# Reviewing a minibinder interface on an Actinomycetota nucleotidyltransferase

The target was a nucleotidyltransferase family protein from Actinomycetota, possibly a single domain of it.

Target sequence: MALRLVVDREEIARVCRSRGVKHMRVFGSATGDRFDASRSDVDLLVEFEPGVVDLFDAYFGLKEDLELLFGRQVDLVMADAVRNPYFRAGALATAEELYAA

The starting design was a helical minibinder of 79 residues: MFKILLKLLKNPKFRKRFIKIYRRFEKERNKEIKKEVKKLIKRFFSLLKKFEKQDVDEPFVKKLSIQFLNKVEKILKKS

The predicted pose of the binder on its target:
């Protein structure tokens, strides 16, 4: 497992269900050997369920909930809306699943 | 100025609504309501910065921007 962040999968699932997350993956520095737990943001690819009407609230509510859970800043990327091919390729190369509904 | 926001402001209906809401925000005298709206403004612009780097779909950006405007209007109605 390349993920270096220690998190409770049960708590992640609870937060994701409450915020309408369909799929969430961790990527970037949190998955590599160079992860500095004291300095690094957690980069997450997230997809929300189609039934989530207010994506603005869902985004920032999820971000806040996960920041409390992880004890550090979280950077959420809406995977289904991103079109930058270099960003997508870099993120997907290291992505690991944290939650699937 | 973010290119994504400039594209949205080319739409006359969105631009007029954006300006109207901004003017209502400027006139707001309730300190707590104004602080609450400032928090939403900071969140919106931080999201636009990310969307610009990620080349997020224009229709998706428009949808979130409308949701932002709706939220600001709702908060301003509290006064």
């Amino acid at each position: 497992m390349a993920l270096r962040l220690v998190v409770d999968r049960e708590e992640i699932a609870r937060v994701c269900r409450s915020r309408g997350v369909k799929h969430m993956r961790v990527f970037g520095s949190a998955t590599g050997d160079r992860f500095d737990a004291s300095r690094s943001d957690v980069d997450l690819l997230v997809e929300f369920e189609p039934g989530v009407v207010d994506l603005f609230d869902a985004y920032f509510g999820l971000k806040e909930d996960l920041e409390l859970l992880f004890g550090r800043q979280v950077d959420l990327v809406m995977a289904d809306a991103v079109r930058n091919p270099y960003f997508r390729a870099g993120a997907l190369a290291t992505a690991e699943e944290l939650y699937a509904a | 100025m973010f290119k994504i926001l400039l594209k949205l402001l080319k739409n006359p209906k969105f631009r007029k609504r954006f300006i109207k809401i901004y003017r209502r925000f400027e006139k707001e005298r309730n300190k707590e309501i104004k602080k609450e709206v400032k928090k939403l403004i900071k969140r919106f612009f931080s999201l636009l910065k990310k969307f610009e780097k990620q080349d997020v779909d224009e229709p998706f950006v428009k949808k979130l921007s409308i949701q932002f405007l709706n939220k600001v209007e709702k908060i301003l109605k509290k006064s």

One side of the target site ran from a loop at Val53 and Asp54 into a helix bearing Leu55, Phe56, Tyr59 and Phe60, along with the acidic Asp57 and Glu64. The other side comprised a strand from Asp75 to Met78, the stretch from Ala81 to Asn84, and Phe87. The binder met this surface with helix 3, helix 4 and the loop between them.

Structures and outcomes alike were computed rather than measured, each change being judged from the predicted interface. Every round was compared with the best design so far, called the reference, and only improvements were carried forward.

## Helices 3 and 4 across the aromatic face

Round 1 introduced Arg43Ile and Gln54Val in binder helix 3, and the prediction was a large regression from the reference. Arg43 had lain against target Phe60 and formed a salt bridge with target Glu64. Gln54 had touched target Val77, Val82 and Phe87, its backbone hydrogen-bonded to that of Asn84. The variant could not be placed reliably, so there were no new contacts to explain the loss.

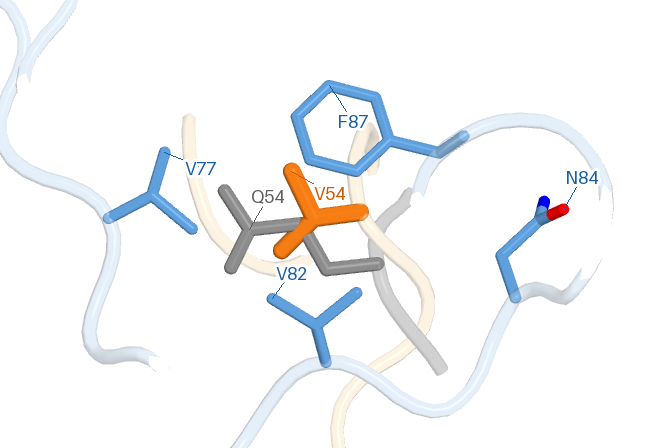
Binder Gln54Val beside target Val77, Val82, Asn84 and Phe87, with the old side chain gray, the new one orange and target residues blue. Throughout, dashed lines are the polar contacts of just the one model drawn; the discussion ignores those that don't recur across predictions.

In round 2, the predicted effect on binding of Leu40Met in helix 3 and Lys71Arg in helix 4 was about neutral. Met40 only grazed target Phe56, where leucine had packed. Arg71 kept lysine's salt bridge to target Asp57 but gave up the bridge to Asp54 and the contact with Phe56. Retaining a positive charge beside this acidic patch may have been enough.

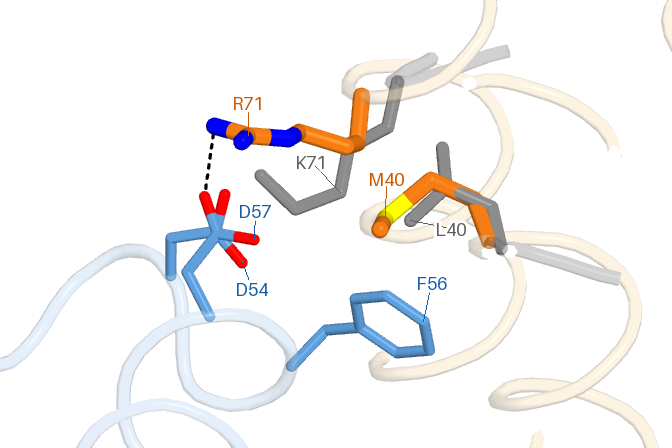
Binder Lys71Arg and Leu40Met with target Asp54, Phe56 and Asp57.

Modelled affinity after round 3, which paired Leu47Tyr in helix 3 with Lys71Leu, was greatly reduced. Leu47 had rested on target Tyr59 and Phe60, and Lys71 had paired with target Asp54 and Asp57. No dependable binding pose emerged. Crowding by tyrosine and loss of the lysine's charge were both plausible causes.

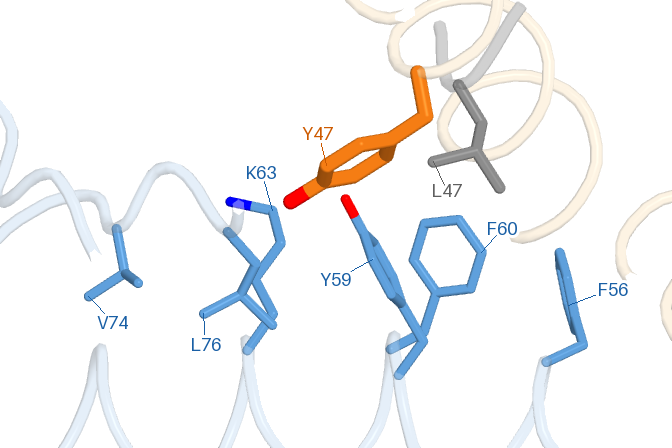
Binder Leu47Tyr among target residues including Phe56, Tyr59, Phe60 and Leu76.

Round 4 combined Phe44Met in helix 3 with Asp57Glu in the binder loop, and the prediction showed essentially no change from the reference. Methionine preserved the contact with target Phe56, suggesting that a ring was unnecessary there. Binder Glu57 lost the salt bridge to target Arg83, but still leaned on that residue and kept its backbone hydrogen bond to target Ala81.

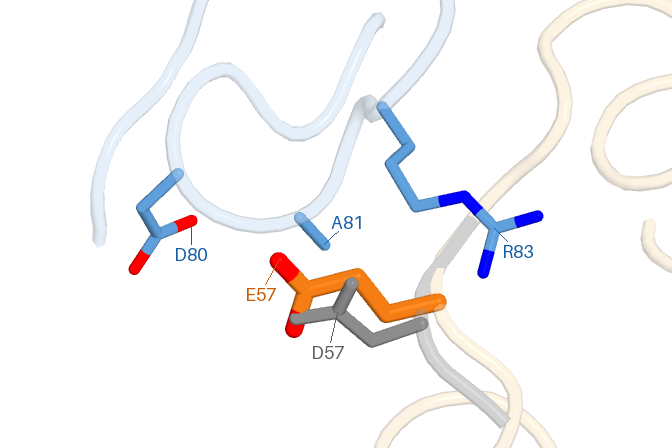
Binder Asp57Glu beside target Asp80, Ala81 and Arg83.

## The backbone contacts on either side of the site

In round 5, the computed effect on binding of Lys53Glu and Gln54Ile, at the end of helix 3, was negative. Glu53 hydrogen-bonded to target Asn84, which lysine had only brushed, while Ile54 exchanged glutamine's contacts for target Ala81. Binder Phe51 also reached Ala81, and binder Glu58 paired with target Arg83. However, the binder loop lost its backbone bonds to target Ala81 and Arg83, along with the packing of its Val56. That rearrangement may have cost more than it returned.

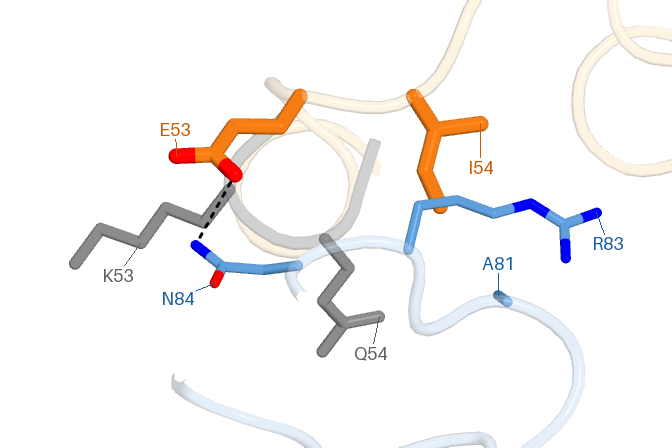
Binder Gln54Ile and Lys53Glu near target Ala81, Arg83 and Asn84, with the old binder laid onto the new pose.

Predicted affinity after round 6, with Phe60Met and Gln67Arg in helix 4, was about unchanged. Met60 covered target Leu55, Met78 and Ala81 as phenylalanine had. Gln67 had hydrogen-bonded to the backbone of target Val53, Leu55 and Phe56, whereas arginine kept only the Val53 bond. Its positive charge beside target Asp54 may have compensated.

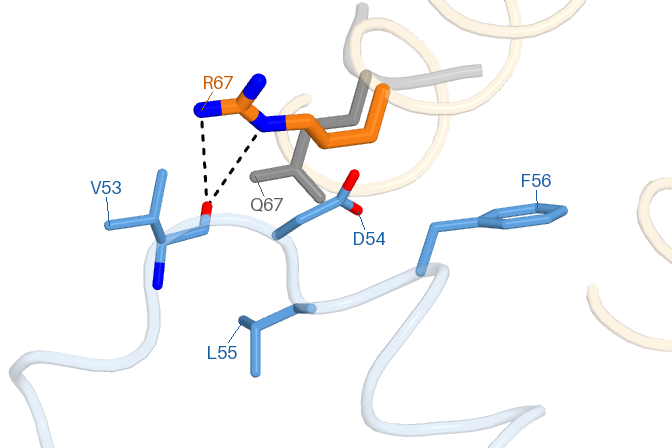
Binder Gln67Arg with target Val53, Asp54, Leu55 and Phe56.

Round 7 brought Leu47Ser and Gln67Phe into the binder, and was predicted to fall far below the reference. The small, polar Ser47 touched target Phe60 but no longer Tyr59, which binder Phe51 now reached. Phe67 lay over target Val53, Asp54 and Leu55, with no means of hydrogen-bonding to their backbone. Thinner hydrophobic packing, unsatisfied backbone groups or both could have been responsible.

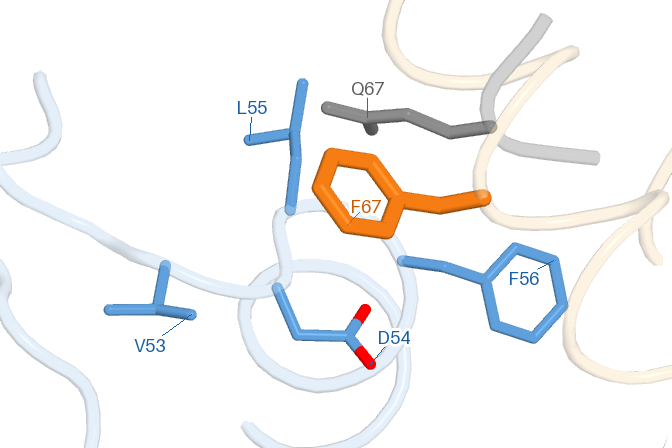
Binder Gln67Phe against target Val53, Asp54, Leu55 and Phe56.

In round 8, the predicted effect on binding of Arg43Glu and the loop substitution Asp55Asn was strongly negative. Glu43 still touched target Phe60, but put a negative charge near target Glu64 where a salt bridge had been. Asn55 kept the backbone bond to target Arg83 and shifted its packing there from Asn84. Charge repulsion seemed the likelier cause, though it was not isolated.

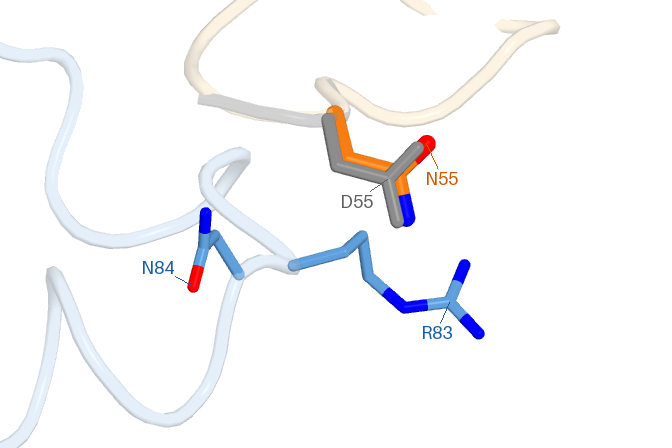
Binder Asp55Asn beside target Arg83 and Asn84.

## Target Phe56 and its acidic neighbours

Expected affinity after round 9, with binder Phe44Tyr and Asp57Glu, stayed about level. Tyr44 packed against target Phe56 as its predecessor had. Glu57 again held the backbone bond to target Ala81 without bridging to Arg83, adding to the impression that this salt bridge was dispensable.

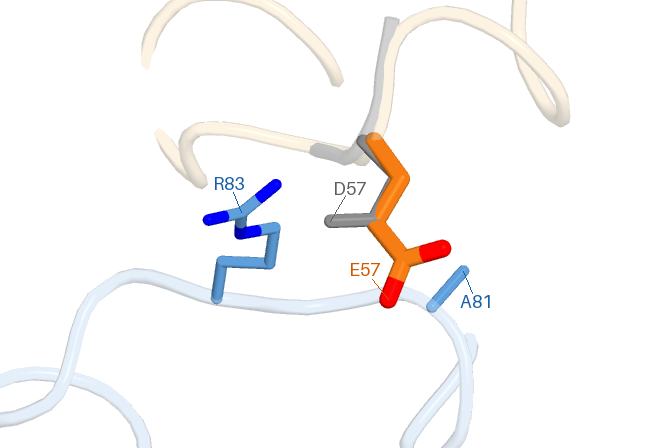
Binder Asp57Glu with target Ala81 and Arg83.

Round 10 paired binder Leu47Lys with Lys71Leu, and the computed result was a steep regression. The pose was too uncertain to read. On chemical grounds, the pair would have brought a charge against target Tyr59 and Phe60 while removing one that complemented target Asp54 and Asp57.

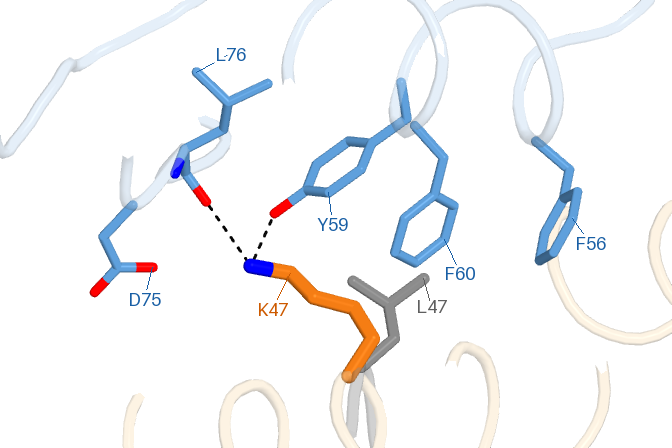
Binder Leu47Lys with target Phe56, Tyr59, Phe60, Asp75 and Leu76.

In round 11, the modelled effect on binding of Ser46Lys in helix 3 and Lys71Met was strongly negative. Ser46 had only skimmed target Phe60, and Lys46 found no lasting partner. Met71 stayed on target Phe56 but lost the salt bridges to Asp54 and Asp57. New packing, by binder Leu47 on target Phe56 and binder Phe51 on target Met78, did not make up the difference. Every uncharged replacement of Lys71 had now accompanied a large loss, which suggested that its charge mattered.

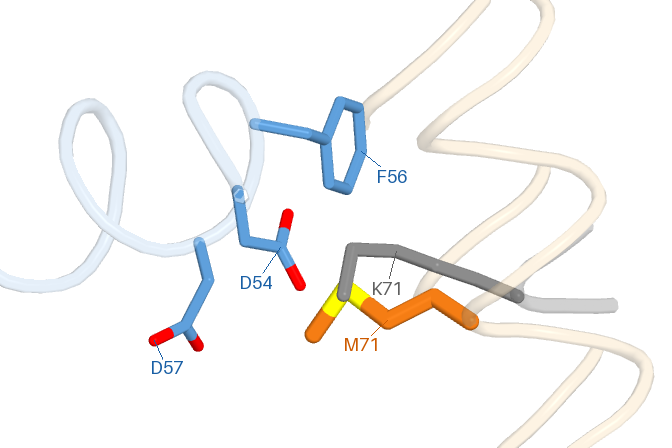
Binder Lys71Met beside target Asp54, Phe56 and Asp57.

Predicted affinity after round 12, with Lys63Leu and Gln67Glu in helix 4, was reduced. Leu63 did not maintain lysine's contact with target Leu55. Glu67 still hydrogen-bonded to the backbone of target Leu55 and Phe56, but lost the Val53 bond and sat close to the like charge of Asp54. Beside the tolerated arginine, this suggested that an acid suited the position poorly.

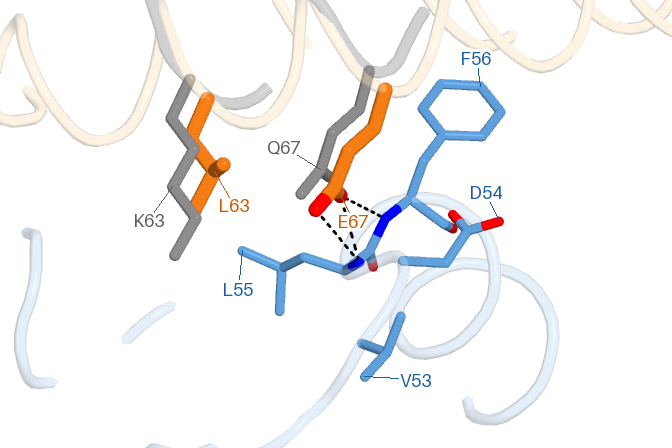
Binder Gln67Glu and Lys63Leu with target Val53, Asp54, Leu55 and Phe56.

## The end of helix 3 and target Val77 to Phe87

Round 13 introduced binder Gln54Met and Phe60Tyr, and the prediction was a regression from the reference. Met54 retained target Val77 and Val82 but lost Phe87 and the backbone bond to Asn84. Tyr60 gained a hydrogen bond to target Asp80 and left Met78, which binder Phe51 picked up. Binder Asp55 also lost its backbone bond to target Arg83. The contacts did not single out either substitution.

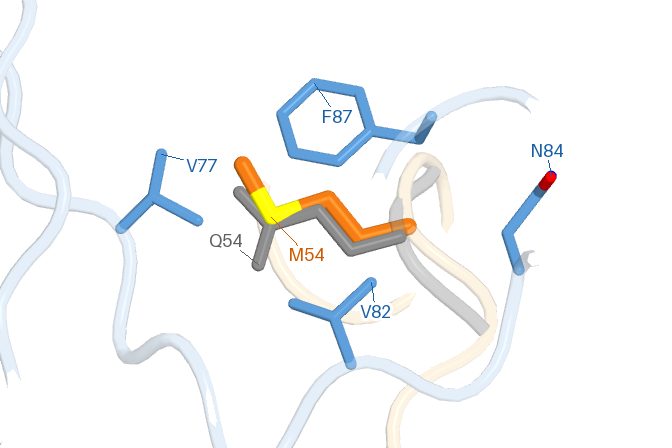
Binder Gln54Met with target Val77, Val82, Asn84 and Phe87.

In round 14, the predicted effect on binding of Arg43Met and Gln54Arg was negative. Binder Met43 covered target Phe56 and Phe60 but could not pair with Glu64. Binder Arg54 formed a salt bridge with target Asp75 and stayed on Val77, leaving Val82, Asn84 and Phe87. The backbone bond from binder Asp55 disappeared again. The new ion pair apparently did not repay these losses.

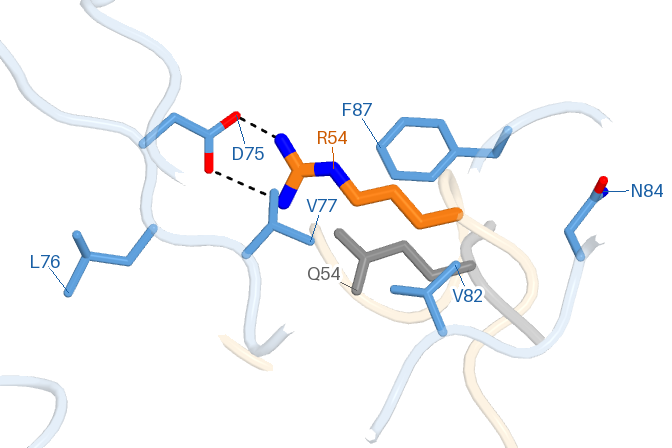
Binder Gln54Arg among target residues including Asp75, Val77, Val82 and Phe87.

Computed affinity after round 15, with Gln54Ile and the loop substitution Val56Ala, was improved, and this design became the reference. Ile54 packed against target Ala81 and Phe87, giving up Val77, Val82 and Asn84, while Ala56 kept valine's contact with Ala81. Binder Leu47 gained target Phe56, and binder Phe51 gained target Met78 and Ala81. This broader hydrophobic contact may have outweighed the lost backbone bonding, including that from binder Asp55 to target Arg83. The same isoleucine had fared worse alongside Lys53Glu, so its neighbours evidently mattered.

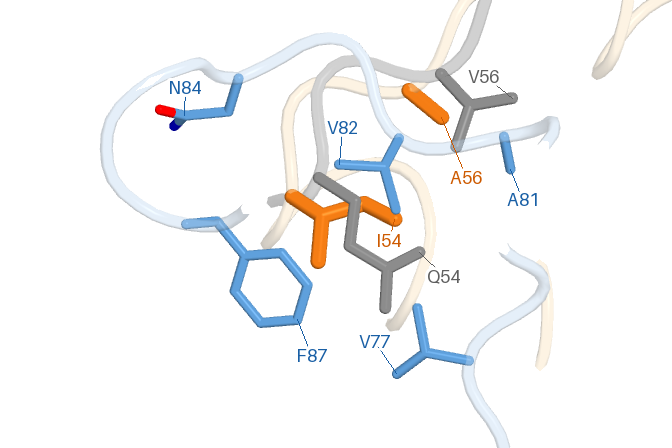
Binder Gln54Ile and Val56Ala with target Val77, Ala81, Val82, Asn84 and Phe87.

## Along the target helix from Leu55 to Glu64

Round 16 added Arg43Phe and the helix 4 substitution Phe68Trp, and was predicted to fall far below the new reference. Phe43 spread across target Phe56, Tyr59, Phe60 and Lys63, while binder Lys39 took over the bridge to target Glu64. Trp68 remained on target Phe56. Binder Phe44, Leu47 and Phe51 lost target Phe56, Phe60 and Ala81 respectively, suggesting that the new rings displaced existing packing.

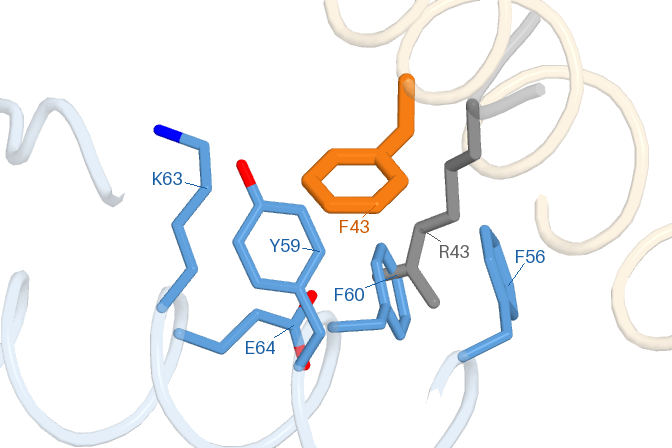
Binder Arg43Phe with target Phe56, Tyr59, Phe60, Lys63 and Glu64.

In round 17, the modelled effect on binding of Arg43Phe with Gln67His was strongly negative. Binder Phe43 and Lys39 behaved as before, and binder Leu47 again left target Phe60. His67 kept only the Leu55 bond among glutamine's hydrogen bonds to the target backbone. Binder Phe51 and Ile54 also lost target Met78 and Ala81 respectively. The repetition cast suspicion on Phe43, although it was never tried alone.

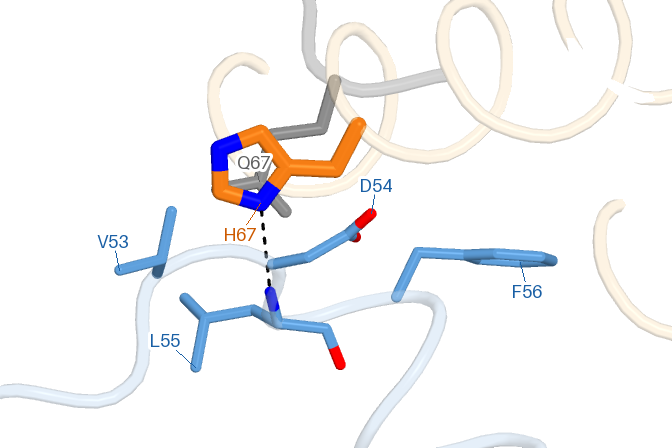
Binder Gln67His beside target Val53, Asp54, Leu55 and Phe56.

Predicted affinity after round 18, with binder Phe44His and Phe60Val, was improved, and both substitutions joined the reference. His44 made only glancing contact with target Phe56. Val60 touched just target Ala81, where phenylalanine had also reached Leu55, Met78 and Asp80, and binder Phe51 and Ala56 lost their packing in that area. In exchange, binder Ile54 formed backbone hydrogen bonds with target Arg83 and Asn84, and binder Asp55 settled against Asn84. Less bulk may have let the backbones meet more closely, though neither substitution could be credited alone.

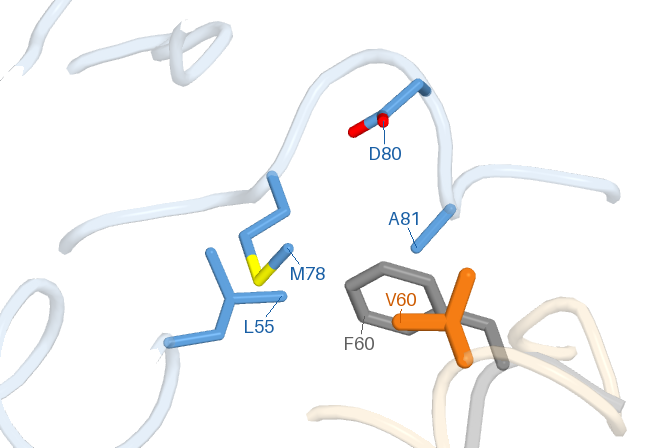
Binder Phe60Val with target Leu55, Met78, Asp80 and Ala81.

## The binder's N-terminal region

Round 19 introduced Phe2Ser near the binder's N-terminus and Lys16Arg in helix 2, and the prediction was about level with the reference. Neither position held a persistent target contact before or after. Binder Asp55 gained a hydrogen bond to target Asn84 without evident benefit, and the pair was not kept.

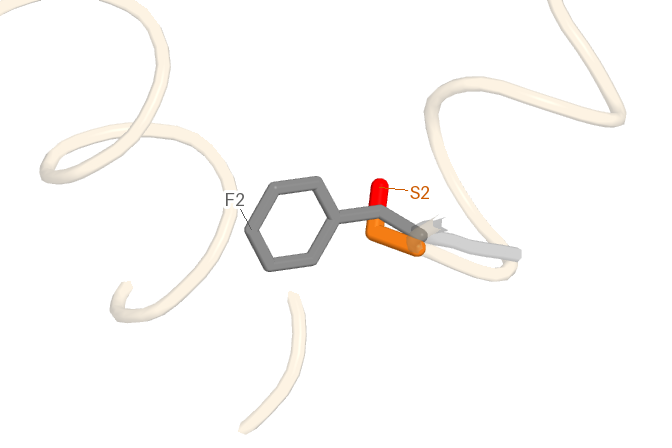
Binder Phe2Ser, with no target residue near enough to be drawn.

## The interface as a whole

The best design came from round 18 and carried Phe44His, Gln54Ile, Val56Ala and Phe60Val. It was predicted to bind far better than the starting design, with a confidently modelled interface.

Final sequence: MFKILLKLLKNPKFRKRFIKIYRRFEKERNKEIKKEVKKLIKRHFSLLKKFEKIDADEPVVKKLSIQFLNKVEKILKKS

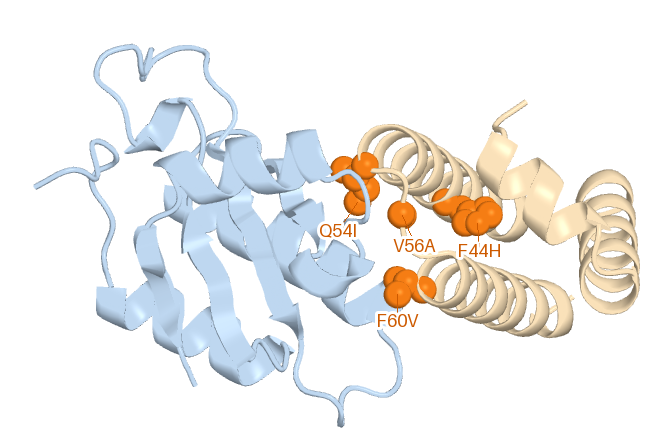
The whole final complex, with the target pale blue, the binder pale orange and side chains that differ from the start as orange spheres.

Because substitutions always came in pairs, the preferences of single positions remained inferences. The predictions favored a hydrophobic centre, with binder Leu47 on target Phe56, Tyr59 and Phe60, supported by binder Leu40, Leu64 and Phe68 around Phe56. Positive charges framed it: binder Arg43 facing target Glu64, and lysine or arginine at binder position 71 facing target Asp57. Binder Lys50 paired with target Asp75 but was never varied. At binder position 67, glutamine suited the target backbone from Val53 to Phe56, and arginine was tolerated.

On the other side, the predictions favored binder Ile54 together with small side chains at 56 and 60, in an arrangement where binder residues 54 and 57 bonded backbone to backbone with target Ala81, Arg83 and Asn84. Binder position 44 accepted methionine, tyrosine or histidine, and position 57 accepted either acid.

The binder changes that the predictions argued against were removing the positive charge at 43 or 71, replacing Leu47 with a small polar, charged or aromatic side chain, and putting an acid or a ring at 67.